# Designing an antibody Fv against a bacterial cupin protein

The target is a bacterial cupin type-2 domain-containing protein.

Target sequence: MIGKFMLSAETPQETLDWGKLKWMSNPPATGAGQLTVIEVSLAPGHGHDFHKHPDQEEVIYCVAGKVEQWLGEEKREMGPGDSVFIGADVVHATFNVGDHDATLLAILGPCVGEMGYEIEDVADQAPWNGLR

Starting Fv: VH: QVQLVQSGAEVKKPGASVKVSCKAFGYTFRYNKMHWVRQAPGQGLEWVGWILPNVGLTRYAQKFQGRVTMTRDTSISTAYMELSRLRSDDTAVYYCARGNGFYNRFLDSWGQGTMVTVSS VL: DIQMTQSPSSVSASVGDRVTIACQASQYISKSLNWYQQRPGKAPQLLIYKASNLASGVPSRFSGSGSGTDFTLTINSLQPEDFATYYCQQSHGSKFTFGGGTKLEIK

All structures and binding effects described here are computed predictions, not measurements.

## CDR-H3 and the target's Y117–E120 stretch

What does H:F102G do to the starting design? (H: and L: mark the antibody's heavy and light chains, target residues have no prefix, and each chain is numbered sequentially.)

The mutant ranks better and becomes the parent sequence, the design on which further mutations are made. The phenylalanine rests against M115 and Y117, whereas the glycine forms backbone-to-backbone hydrogen bonds with Y117 and I119. Removing the ring probably lets the main chains draw together. Elsewhere, H:R105 settles against E118 and L:S67 gains a hydrogen bond to Q125, while H:R30 loses its bond to the G31 backbone.

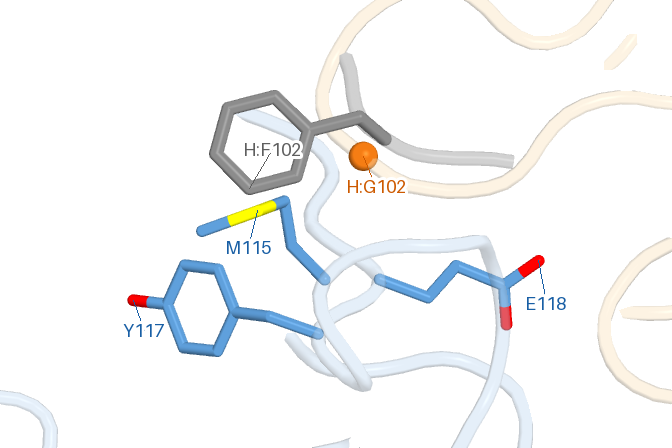
H:F102G is shown with the old side chain in gray, the new residue in orange and target residues M115, Y117 and E118 in blue. Each close-up shows one of several predicted models, with close polar atoms joined by dashes; some don't hold up in repeat predictions, and the text doesn't count them.

How does H:R105Y, in the same loop, fare?

It ranks far worse, and the parent sequence stands. The arginine lies against P54 and E118 and forms salt bridges with E118 and E120. The mutant cannot be placed reliably on the target, so its contacts are unknown, but a neutral tyrosine would presumably leave these carboxylates short of a positive partner.

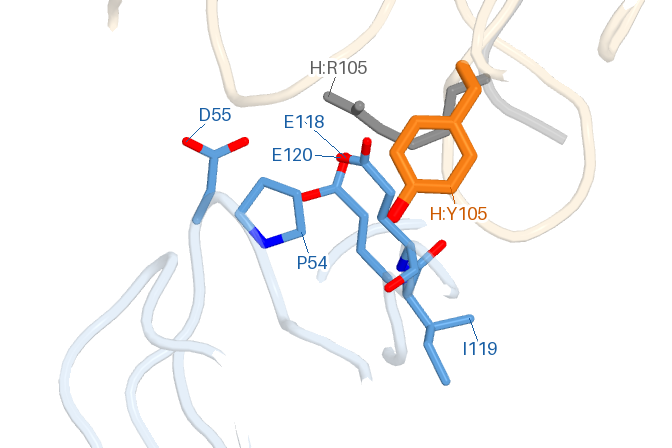
H:R105Y is laid onto the earlier design's pose, beside target residues P54, D55, E118 and E120.

## CDR-L3, CDR-H1 and CDR-L1

What happens when L:S91R puts an arginine near E120?

By the model, this mutant is far less likely to bind, and it is dropped. Like the serine, the arginine only grazes E120, forming no salt bridge. H:G102 loses its backbone bond to Y117 and L:H92 no longer presses on E120, although L:S94 gains a bond to the P54 backbone. The long side chain may disturb its neighbours without finding a partner itself.

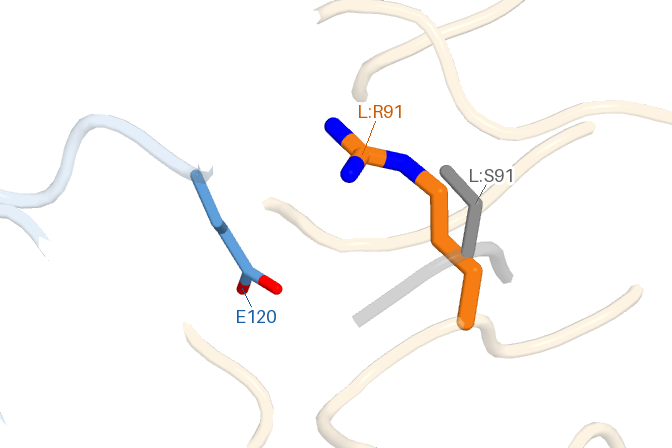
L:S91R is shown with target residue E120.

What is the effect of H:Y31R in CDR-H1?

It is predicted to impair binding severely, so the tyrosine stays. That residue sits against P27 and G113 and hydrogen-bonds to the backbones of G31 and A32. Arginine keeps the P27 contact and a main-chain bond to G113 but loses the rest. H:Y103 gains contact with Y117, and L:S67 loses its bond to Q125. This uncharged patch seems to suit a rigid ring with a hydroxyl at its tip.

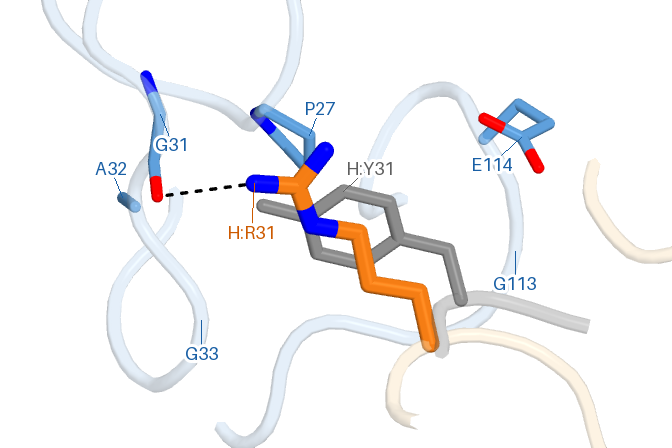
H:Y31R is shown among target residues P27, G31, A32 and G113.

How does L:Y28N, at a tyrosine in CDR-L1, compare with the parent sequence?

It ranks about the same and is not adopted. Asparagine still touches Q125 and adds a backbone hydrogen bond to it, while the bond from L:S67 to Q125 disappears. An aromatic ring appears dispensable here.

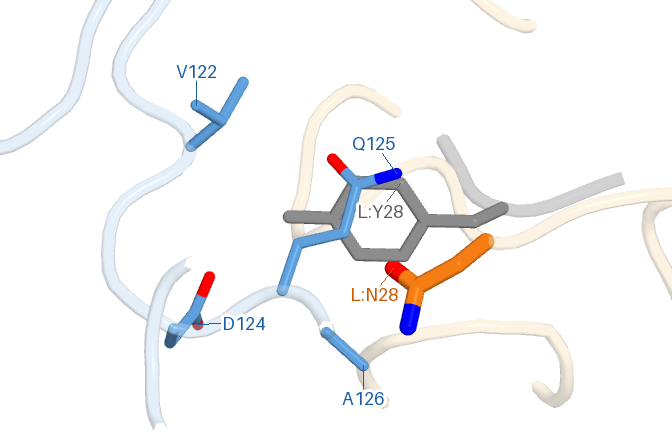
L:Y28N is shown near target residues V122, D124 and Q125.

What follows from L:H92S in CDR-L3?

This mutation is predicted to improve binding and joins the parent sequence. Histidine hydrogen-bonds to K52 and E120 and leans on E120; serine keeps only the bond to E120. Meanwhile H:R59 gains a salt bridge with D55, and L:S67 loses its bond to Q125. The smaller side chain may let the Fv settle more favorably against the acidic surface.

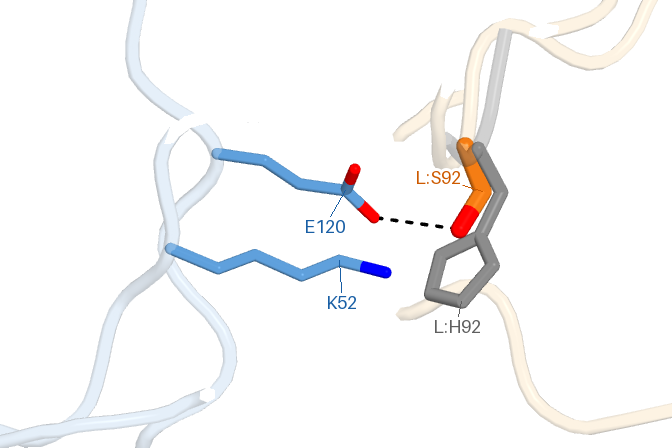
L:H92S is shown with target residues K52 and E120.

## The acidic surface and its borders

What do H:K33R, H:W50K, L:Y28Q and L:G93D do together?

The mutant ranks far worse and is discarded. In the parent sequence, H:K33 forms salt bridges with D55 and E118, H:W50 rests on D55, L:Y28 touches Q125, and the L:G93 backbone bonds to E120. No dependable binding arrangement emerges for the mutant. An aspartate near E120 could be repelled, and losing the tryptophan could leave a gap, but no single mutation can be blamed.

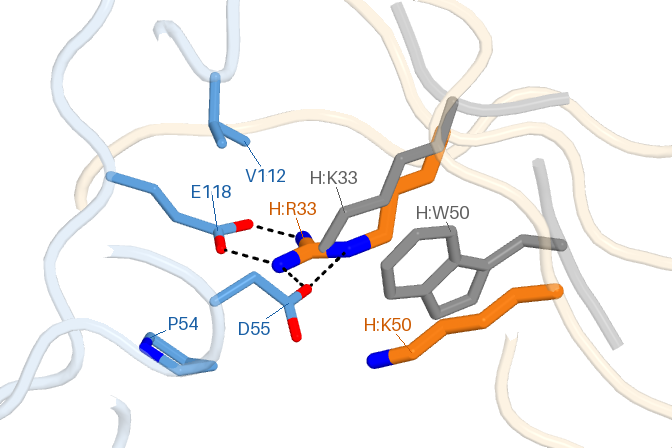
H:K33R and H:W50K are shown with target residues P54, D55, V112 and E118.

How does the design respond to H:T28D?

Predicted binding is essentially unchanged, and the parent sequence is kept. Threonine only brushes E114, and aspartate makes no lasting target contact, which suggests a peripheral position. H:G102 loses its backbone bond to Y117 at no evident cost, so that loss alone probably does not explain the L:S91R result.

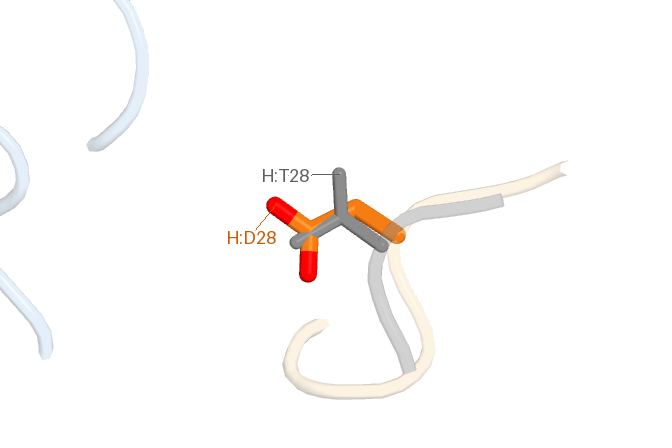
H:T28D is shown with no target residue close enough to draw.

What comes of combining H:Y31M, H:R105I, L:S30I and L:S94M?

The model makes this mutant far less likely to bind, and it is set aside. Its position on the target is too uncertain to assign contacts. The new hydrophobic side chains cannot reproduce the salt bridges of H:R105, or the hydrogen bonds from H:Y31 to G31 and A32, L:S30 to D124 and L:S94 to D55. Stripping polar partners from a polar surface is a plausible cause, though each mutation's share is unknown.

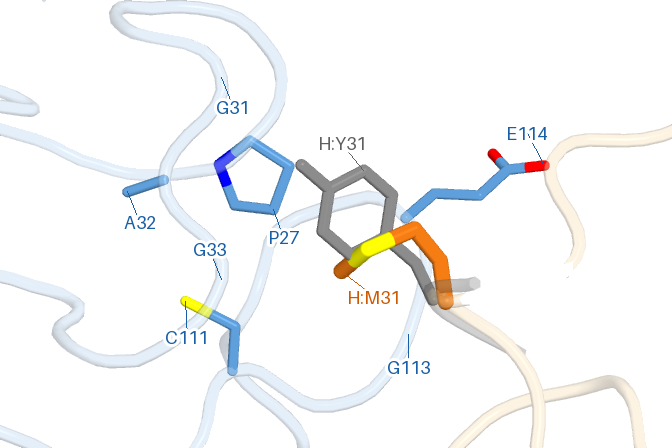
H:Y31M is shown among target residues P27, G31, A32 and G113.

Where does a mutant with H:N32H, H:G101A, L:S91T and L:F96Y rank?

It ranks better, and all four mutations enter the parent sequence. H:H32 keeps the asparagine's hydrogen bond to E114 and also lies against that residue. H:A101 meets V112, whereas glycine only skimmed G113 and E118. L:T91 remains marginal to E120, and neither ring at L:96 steadily contacts the target. L:S94 gains a bond to the P54 backbone. A snugger fit at V112 and E114 may explain the gain, but neither heavy-chain mutation is tested alone.

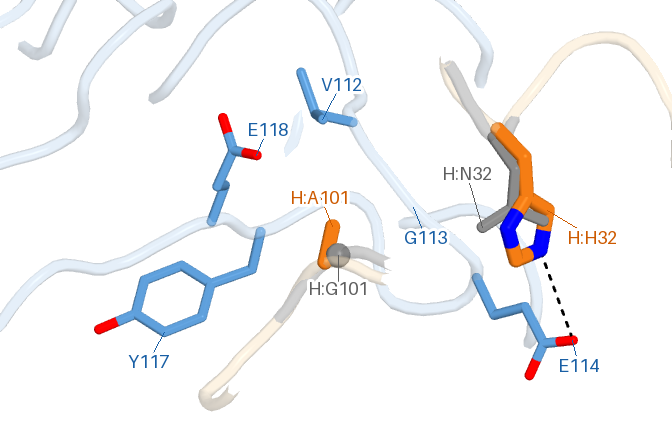
H:G101A and H:N32H are shown with target residues V112, G113, E114 and E118.

## Around Q125, G33 and the light-chain loops

What does L:S30D do beside Q125?

It is predicted to impair binding, so serine is retained. Both residues touch Q125, but the backbone hydrogen bond to it is lost with aspartate. The new negative charge may also be unwelcome near D121 and D124.

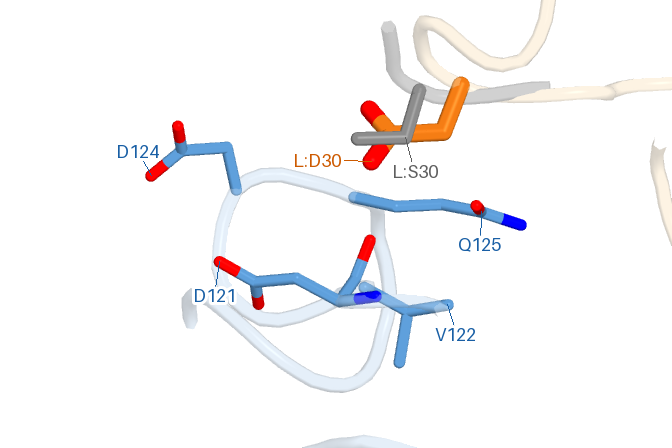
L:S30D is shown with target residues D121, V122, D124 and Q125.

How do H:N54S, H:N100M, L:A55Q and L:T91S fare as a group?

The mutant ranks about level with the parent sequence and is not carried forward. H:N54 touches G33 and bonds to its backbone, while serine scarcely reaches G33 or C111. H:100 and L:55 have no steady target contact before or after, and L:91 stays marginal. H:Y31 loses its A32 bond and its packing against G113, and L:S94 loses its P54 bond. The contacts do not explain why these losses cost so little.

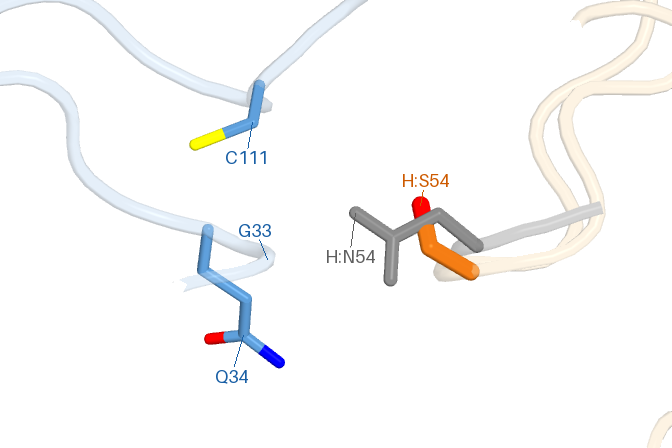
H:N54S is shown with target residues G33, Q34 and C111.

What does L:A55Q do alone?

By the model, binding is about as likely as before, and alanine stays. Neither residue at this CDR-L2 position maintains contact with the target, which fits the neutral result.

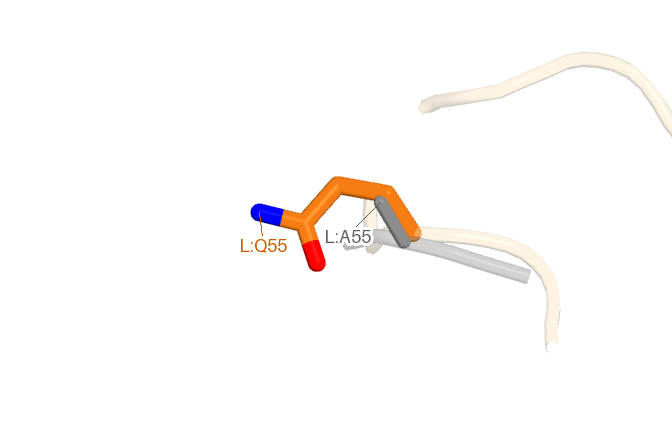
L:A55Q is shown with no target residue near enough to draw.

What is the joint effect of H:Y31L, H:G102S, L:S30Q and L:S94R?

This mutant ranks worse and is not kept. H:L31 retains the P27 contact and the main-chain bond to G113 but loses the bonds to G31 and A32. H:S102 preserves the backbone pairing and adds a bond to the Y117 backbone. L:Q30 shifts from Q125 to V122, and L:R94 trades hydrogen bonds with P54 and D55 for contact with D89. The H:R59 salt bridge to D55 and the L:S32 bond to E120 also vanish. The thinner polar network probably matters, though no one mutation is isolated.

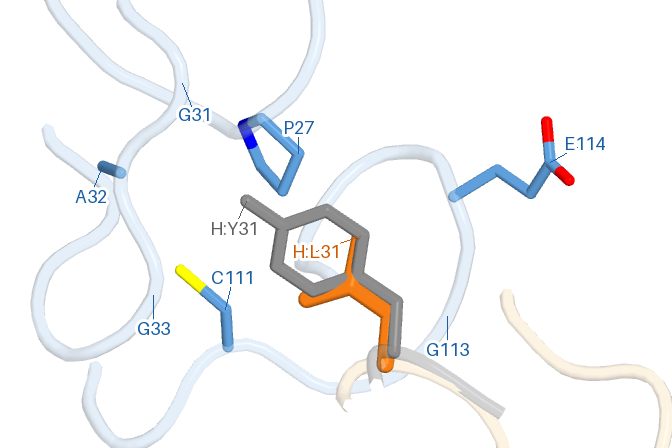
H:Y31L is shown among target residues P27, G31, A32 and G113.

What happens when L:T91S alone restores the original serine?

The ranking hardly moves, and threonine is kept. Either residue only grazes E120, and L:S94 loses its P54 backbone bond without apparent penalty. L:S91T is therefore unlikely to have driven the earlier four-mutation gain.

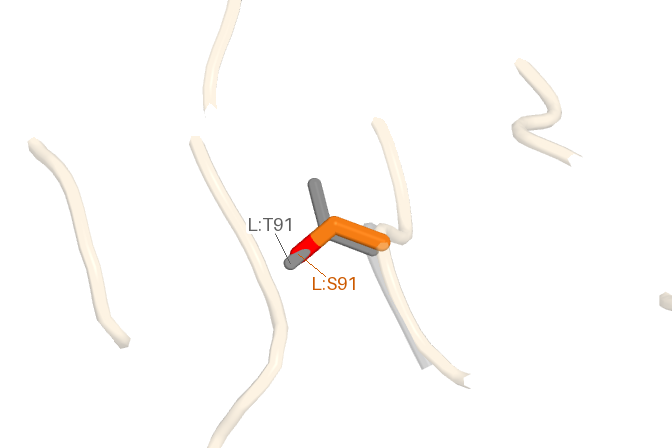
L:T91S is shown with no target residue close enough to draw.

## The whole interface

The best design carries H:N32H, H:G101A, H:F102G, L:S91T, L:H92S and L:F96Y. It ranks far better than the start, and its interface is predicted with confidence.

Final Fv: VH: QVQLVQSGAEVKKPGASVKVSCKAFGYTFRYHKMHWVRQAPGQGLEWVGWILPNVGLTRYAQKFQGRVTMTRDTSISTAYMELSRLRSDDTAVYYCARGNAGYNRFLDSWGQGTMVTVSS VL: DIQMTQSPSSVSASVGDRVTIACQASQYISKSLNWYQQRPGKAPQLLIYKASNLASGVPSRFSGSGSGTDFTLTINSLQPEDFATYYCQQTSGSKYTFGGGTKLEIK

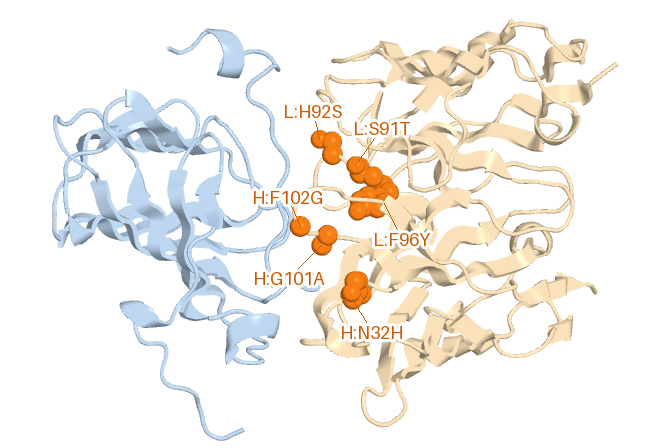
The final complex is shown with the target in pale blue, the binder in pale orange and side chains that differ from the start as orange spheres.

The predictions favor well-placed positive charges against D55, E118 and E120, supplied by H:R105, H:K33 and H:R59. Small residues at L:32 and L:92–94 add hydrogen bonds to this acidic surface. Glycine at H:102 suits backbone pairing with Y117 and I119, and tyrosine at H:31 suits the patch around P27, G31 and A32. Histidine at H:32 and alanine at H:101 add close contacts, though they are supported only as part of a group.

H:28, L:28 and L:55 tolerate the single mutations tried, and L:91 accepts serine or threonine. The predictions argue against replacing H:R105 or H:Y31, putting aspartate at L:30, or placing a bulky arginine at L:91, even with an acidic target residue nearby.